# Nanobody mutations at the interface with an Amycolatopsis STAS domain-containing protein

Target, a STAS domain-containing protein from Amycolatopsis: MPSMSVPRPRDSRRRASAAFAVTRTGAASVVTTAGELDATVTDQFAALLADELHRQPRALVCDTSAVEFCAARALTILIDMVADAAAARVPFAVVGRRRAVLRPITALGLEQVLPVHRSVEEALDRLTLSADPSGLDAHGSSRR

Starting nanobody: EVQLVESGGGLVQAGGSLRLSCVASGITFNLDLMAWYRQPPGNERDWVATIVRRYTVYADSVKGRFTVSRDNAKNTLYLQMNSLEPEDTATYYCWDIEEAIWGQGTLVTVSS

Predicted complex (target, then binder):
């Protein structure tokens, strides 16, 4: 039997399983997710990411730092976003520190596809290094 | 109920090739999120490769030698194994990530 902790559905609960917030700055749109990314919210999760991508931000970050459960479908949505963001020429990354998100990613080798970083700051640093930096140099930011 | 059946294993000499098949039966499902694992004799199950949508990813130990592909019309996942080494000896399993099910496994023995 595999010991891999693949995300699976949990019993339904009276409270909302996940919460979403969007923070938009000149550098990025950051979609913050907390709680349980289960089947009851994965359509909402996908739609929110797609909506933010369509706004053509300079970067799109999905922050999963407060996610406590991540269904397999939520991973598929993140992988779809890699392709969709590339087609839209929007740099995309995921922030994750918890086992609920990191474990299934590493167990399936998905770090080779999904750009996962430990903080929003790290994600934005990496994304700006891979994008055209001309506007960022004009902002007077300290260089790394 | 979804069932996965691996086949194509056997005895092969080092440097040889084998192609494994994993046939999915039961309720139709998308082969877009599947993995191959292997369990060497007396050891734990190791990840070999994942296919997710258009992406395929491999363990470092098999990169350049193994290739995952699929034929959705036949509900079949393939693992092409080239340049086989004795350390590739294992029972090979396919894994449906969304349904959380394993196949029964197919034994590959690579003789030196």
């Amino acid at each position: 039997m595999p010991s891999m902790s693949v995300p699976r559905p949990r019993d339904s609960r009276r409270r909302a399983s996940a919460a979403f917030a969007v923070t938009r700055t000149g550098a990025a749109s950051v979609v913050t997710t907390a709680g349980e990314l289960d089947a009851t919210v994965t359509d909402q999760f996908a739609a929110l990411l797609a909506d933010e991508l369509h706004r053509q931000p300079r970067a799109l970050v999905c922050d999963t730092s407060a996610v406590e459960f991540c269904a397999a479908r939520a991973l598929t949505i993140l992988i779809d976003m890699v392709a969709d963001a590339a087609a839209a020429r929007v740099p995309f990354a995921v922030v994750g520190r918890r086992r609920a998100v990191l474990r299934p990613i590493t167990a399936l080798g998905l770090e080779q596809v999904l750009p996962v970083h430990r903080s929003v700051e790290e994600a934005l640093d990496r994304l700006t290094l891979s994008a055209d930096p001309s506007g960022l140099d004009a902002h007077g930011s300290s260089r790394r | 109920e979804v069932q996965l059946v691996e086949s194509g294993g056997g005895l092969v000499q080092a440097g040889g090739s084998l192609r494994l098949s994993c046939v999915a039966s039961g309720i139709t499902f998308n082969l877009d999120l599947m993995a191959w694992y292997r369990q060497p004799p007396g050891n734990e199950r190791d990840w070999v490769a994942t296919i997710v949508r258009r992406y395929t990813v491999y363990a470092d130990s098999v990169k350049g030698r193994f290739t995952v592909s699929r034929d959705n019309a036949k509900n079949t996942l393939y693992l092409q194994m080239n340049s086989l080494e004795p350390e590739d000896t294992a029972t090979y399993y396919c894994w449906d990530i969304e349904e959380a099910i394993w196949g029964q496994g197919t034994l590959v023995t690579v003789s030196s």

The site comprised target helix residues from A72 to A83 and from P104 to V113, the latter stretch including the loop residue G109. Hydrophobic side chains such as I79, L108 and V113 lay beside polar ones such as D80 and Q112. Residues were numbered sequentially along each chain, not by an antibody scheme.

All structures and binding effects reported here were computed, and none was measured experimentally. Each mutant was compared with the working design, the best sequence up to that point.

## CDR1 and CDR2

The first mutant combined L to A at position 33 with T to L at position 50 and was predicted to destabilize the complex severely. Nanobody L33 had only grazed target A72 and T76, whereas T50 had packed against target L108 and hydrogen-bonded to its backbone. The mutant had no reliable binding pose, and the two effects could not be separated.

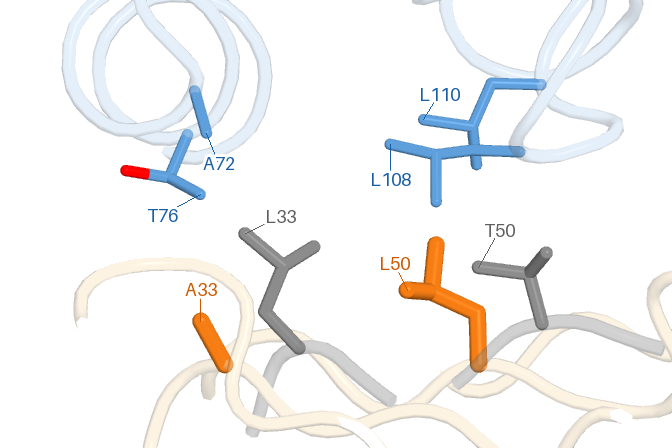
L to A at position 33 and T to L at position 50 near target A72, T76, L108 and L110, with old side chains gray, new ones orange and target residues blue. Throughout, dashed lines are the polar contacts of just the one model drawn; the text follows the consensus of the predictions, so the two can differ.

T to M at position 50, alone, also brought a large predicted destabilization. Again no dependable pose emerged. Methionine is longer than threonine and lacks its hydroxyl, so crowding or loss of the hydrogen bond to target L108 could have been responsible.

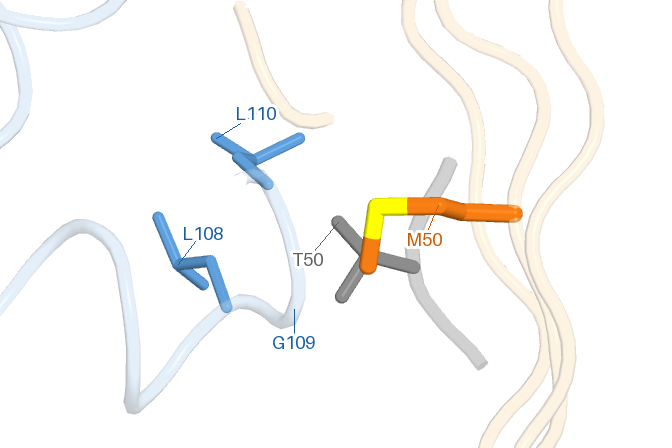
T to M at position 50, with target L108, G109 and L110.

Y to V at position 55 left predicted stability essentially unchanged. Valine kept the tyrosine's packing against target I79 and V113, and nearby nanobody residues gained contacts with target A72, T76 and V113. An aromatic ring was apparently dispensable here.

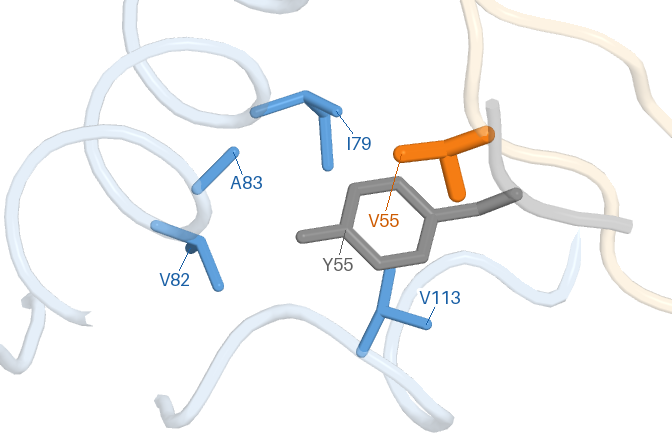
Y to V at position 55, with target I79, V82, A83 and V113.

V to L at position 52 was likewise predicted to be neutral. Both side chains rested on target I79 and L110, suggesting room for an extra carbon. A new salt bridge between nanobody R54 and target D84 brought no evident benefit.

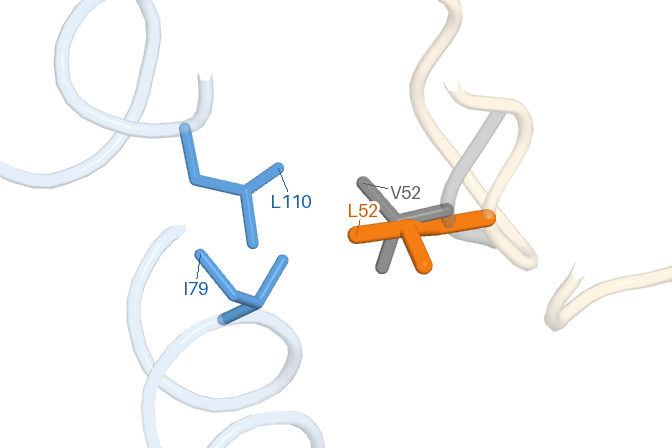
V to L at position 52, with target I79 and L110.

Together, Y to W at position 55 and V to F at position 57 were predicted to destabilize the complex. Tryptophan kept target I79, exchanged V113 for A83 and L136, and hydrogen-bonded to D80. Phenylalanine left target Q112 for L110, V113, L136 and G140. The pose shifted, and nanobody Y58 lost its backbone hydrogen bond to target Q112. The larger rings may have displaced this edge of the interface.

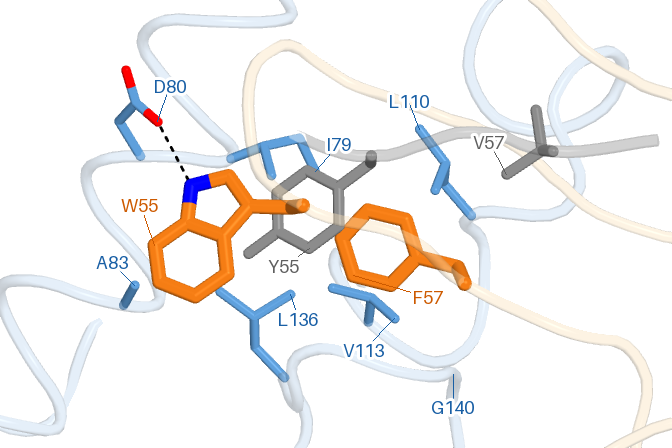
Y to W at position 55 and V to F at position 57, with target I79, D80, A83, L110, V113, L136 and G140.

L to I at position 33 with Y to F at position 55 was predicted to stabilize the complex, and this mutant became the working design. In a shifted pose, isoleucine packed against target L75 and L108, where leucine had only brushed A72 and T76. Phenylalanine retained target I79 and V113 and added A83. Closer hydrophobic packing was a plausible cause, although neither mutation was tested alone.

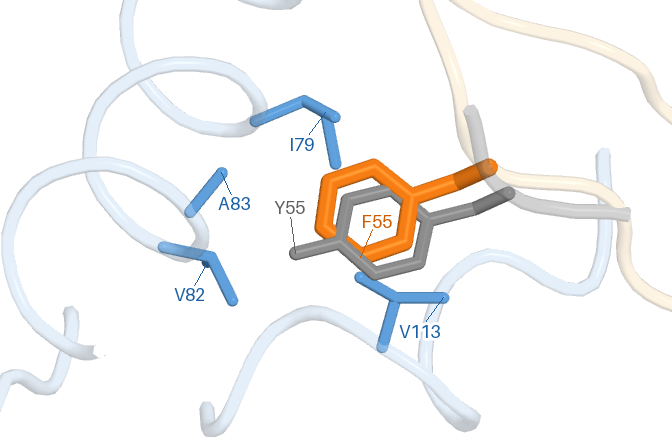
Y to F at position 55, with target I79, V82, A83 and V113.

## CDR3 and the aromatic contact in CDR2

Predicted stability rose with I to H at position 97, which was carried forward. In the shifted pose, isoleucine had contacted target A72, and histidine reached both A72 and L108. Its flat ring may have fitted better between the two target segments.

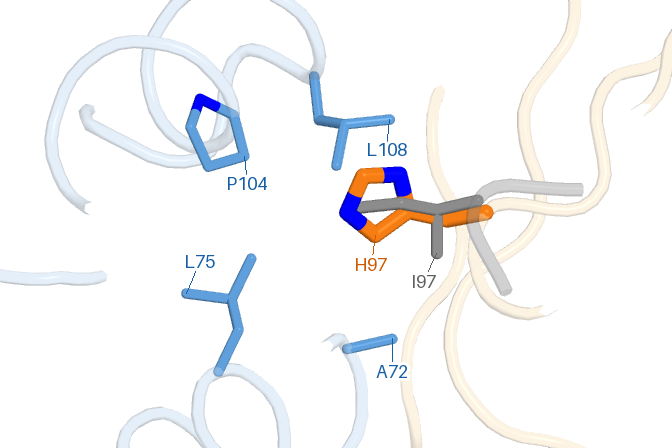
I to H at position 97, with target A72, L75, P104 and L108.

F to Y at position 55 with E to G at position 98 produced no appreciable predicted change, and the working design was kept. Phenylalanine had by now covered target I79, V82, A83 and V113, while tyrosine covered only I79 and V113. Glycine all but lost the glutamate's contact with target A72. Unless the effects cancelled, these lost contacts contributed little.

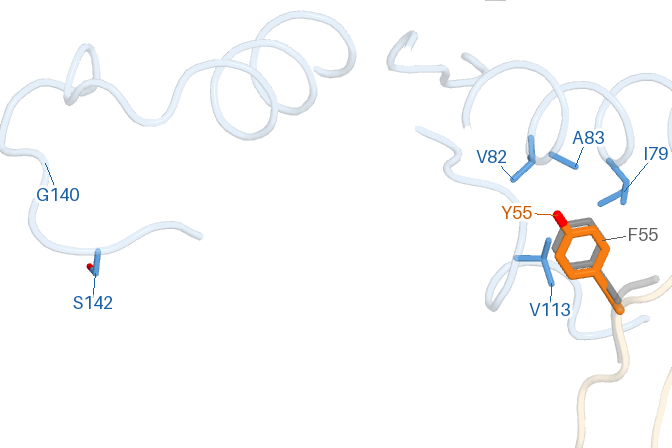
F to Y at position 55, with target I79, V82, A83, V113, G140 and S142.

## The surface around target L108, I79 and Q112

A to M at position 35 was predicted to destabilize the complex strongly. Alanine had scarcely touched target L108, and methionine packed against it. Despite some gains elsewhere, nanobody W47 lost both its packing and its hydrogen bond with target L108, and V57 lost target Q112. The longer side chain probably disrupted an already close fit.

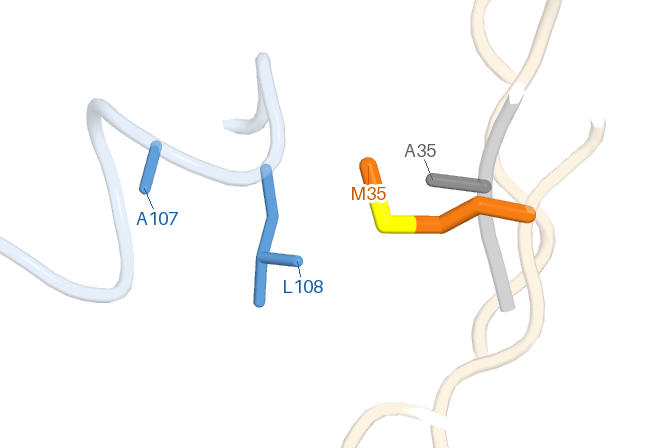
A to M at position 35, with target A107 and L108.

For V to W at position 57, the prediction was a less stable complex. Tryptophan gave up the valine's contact with target Q112 and spread over I79, L110 and V113. Nanobody R53 no longer packed on target D80, nor F55 on target V113, suggesting that the ring gained surface at its neighbors' expense.

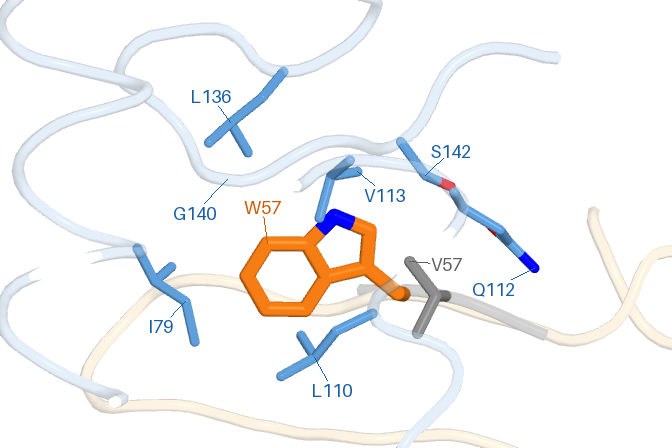
V to W at position 57, with target I79, L110, Q112, V113, L136, G140 and S142.

T to R at position 50 with E to D at position 98 was predicted to be severely destabilizing. No credible pose remained to preserve the original contacts with target L108 and A72, respectively. Given the methionine result, a long, charged residue at position 50 was the likelier cause.

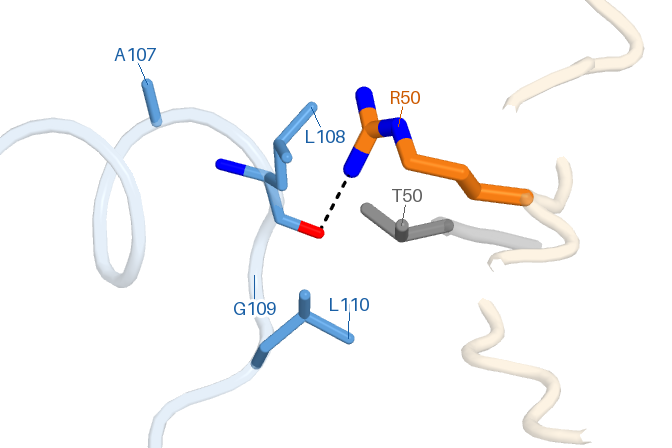
T to R at position 50, with target A107, L108, G109 and L110.

A large predicted destabilization also followed T to W at position 50. The nanobody could not be placed reliably on the target. The bulky indole presumably could not fit where threonine had met the backbone of target L108.

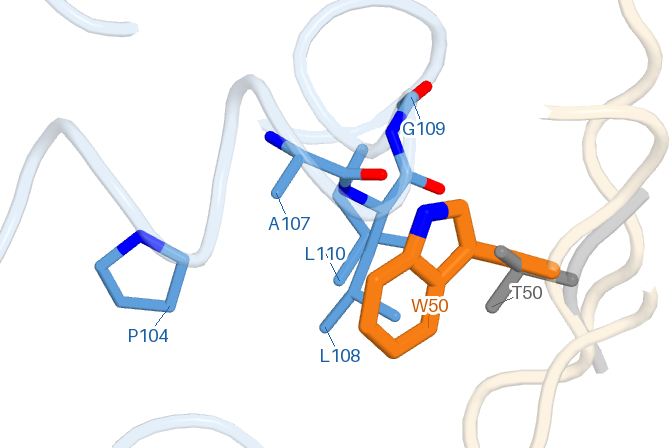
T to W at position 50, laid onto the earlier design's pose, with target P104, A107, L108, G109 and L110.

D to N at position 32 with V to A at position 52 had little predicted effect and was not retained. Asparagine did not sustain the aspartate's contact with target T76, and alanine only skimmed target I79, where valine had packed. Nanobody R53 lost packing on target T76 and D80. New contacts from nanobody I33, T50 and R54, to target T76, L110 and A83 respectively, may have compensated.

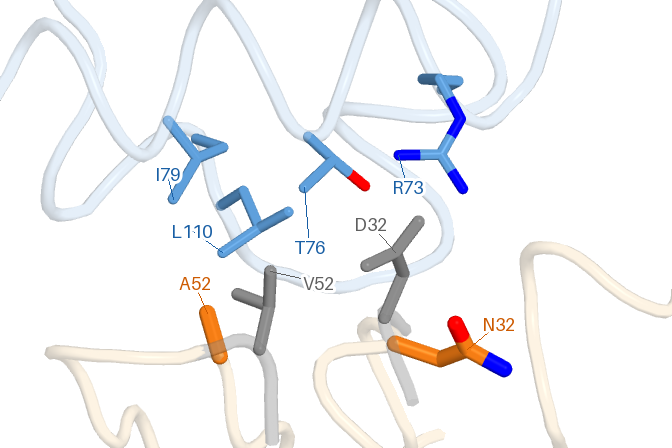
D to N at position 32 and V to A at position 52, with target R73, T76, I79 and L110.

T to Q at position 50 sharply lowered predicted stability. No convincing pose was found, even though glutamine can donate hydrogen bonds. Polarity alone thus seemed insufficient, and threonine's short reach to target L108 probably mattered.

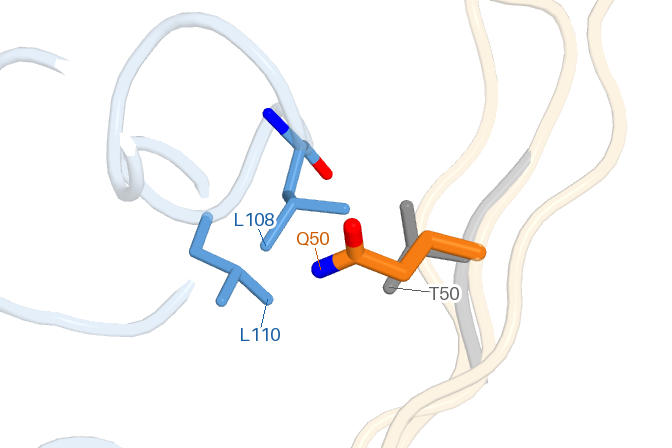
T to Q at position 50, laid onto the earlier design's pose, with target L108 and L110.

The mutant carrying A to M at position 35 and F to Q at position 55 was predicted to destabilize the complex greatly. Its pose was too uncertain to assign contacts. Glutamine replaced a ring that had covered the hydrophobic patch around target I79, but the methionine had been strongly unfavorable alone, leaving glutamine's share unknown.

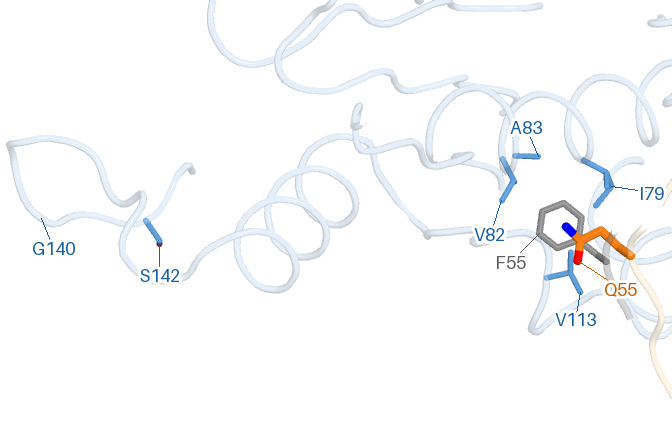
F to Q at position 55, with target I79, V82, A83, V113, G140 and S142.

V to Q at position 57 with Y to W at position 58 was predicted to destabilize the complex. Glutamine contacted target V113 instead of Q112, and tryptophan made no lasting contact, losing the tyrosine's backbone hydrogen bond to Q112. As with the other replacements at position 57, destabilization accompanied a weaker hold on target Q112.

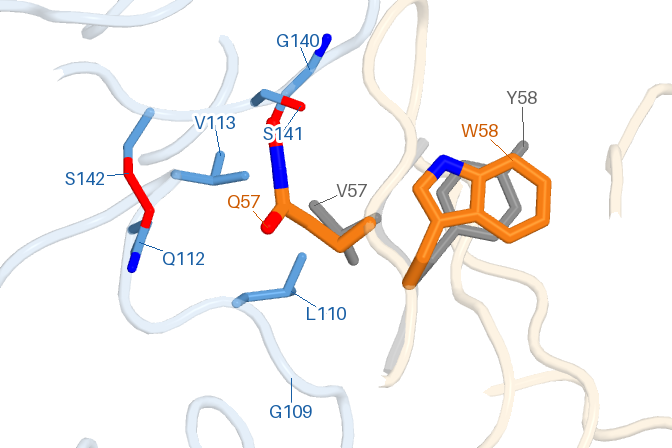
V to Q at position 57 and Y to W at position 58, with target G109, L110, Q112, V113, G140, S141 and S142.

## The resulting interface

The best design carried L to I at position 33, Y to F at position 55 and I to H at position 97. Its complex was confidently modelled and predicted to be far more stable than the starting one.

Final nanobody: EVQLVESGGGLVQAGGSLRLSCVASGITFNLDIMAWYRQPPGNERDWVATIVRRFTVYADSVKGRFTVSRDNAKNTLYLQMNSLEPEDTATYYCWDHEEAIWGQGTLVTVSS

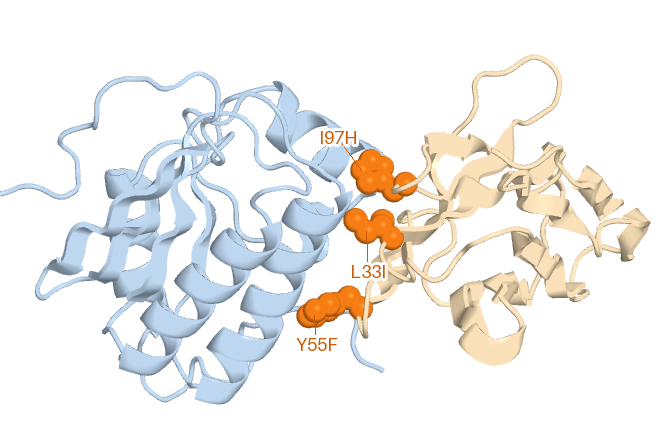
The whole final complex, with the target pale blue, the nanobody pale orange and side chains that differ from the start as orange spheres.

The predictions favored a close fit around target L108, contacted by nanobody I33, W47, T50 and H97. Nanobody W47 and T50 hydrogen-bonded to its backbone, and Y37 to that of target A107. The preferred side chains were threonine at position 50, small alanine at 35, histidine at 97 and, as tested alongside F55, isoleucine at 33.

On the patch around target I79 and V113, several hydrophobic side chains were tolerated at nanobody positions 52 and 55, while R53 formed a salt bridge with target D80. At target Q112, the predictions favored compact V57 and the backbone hydrogen bond from Y58. They argued against larger side chains at nanobody positions 35, 50 and 57, even where the added bulk made new contacts.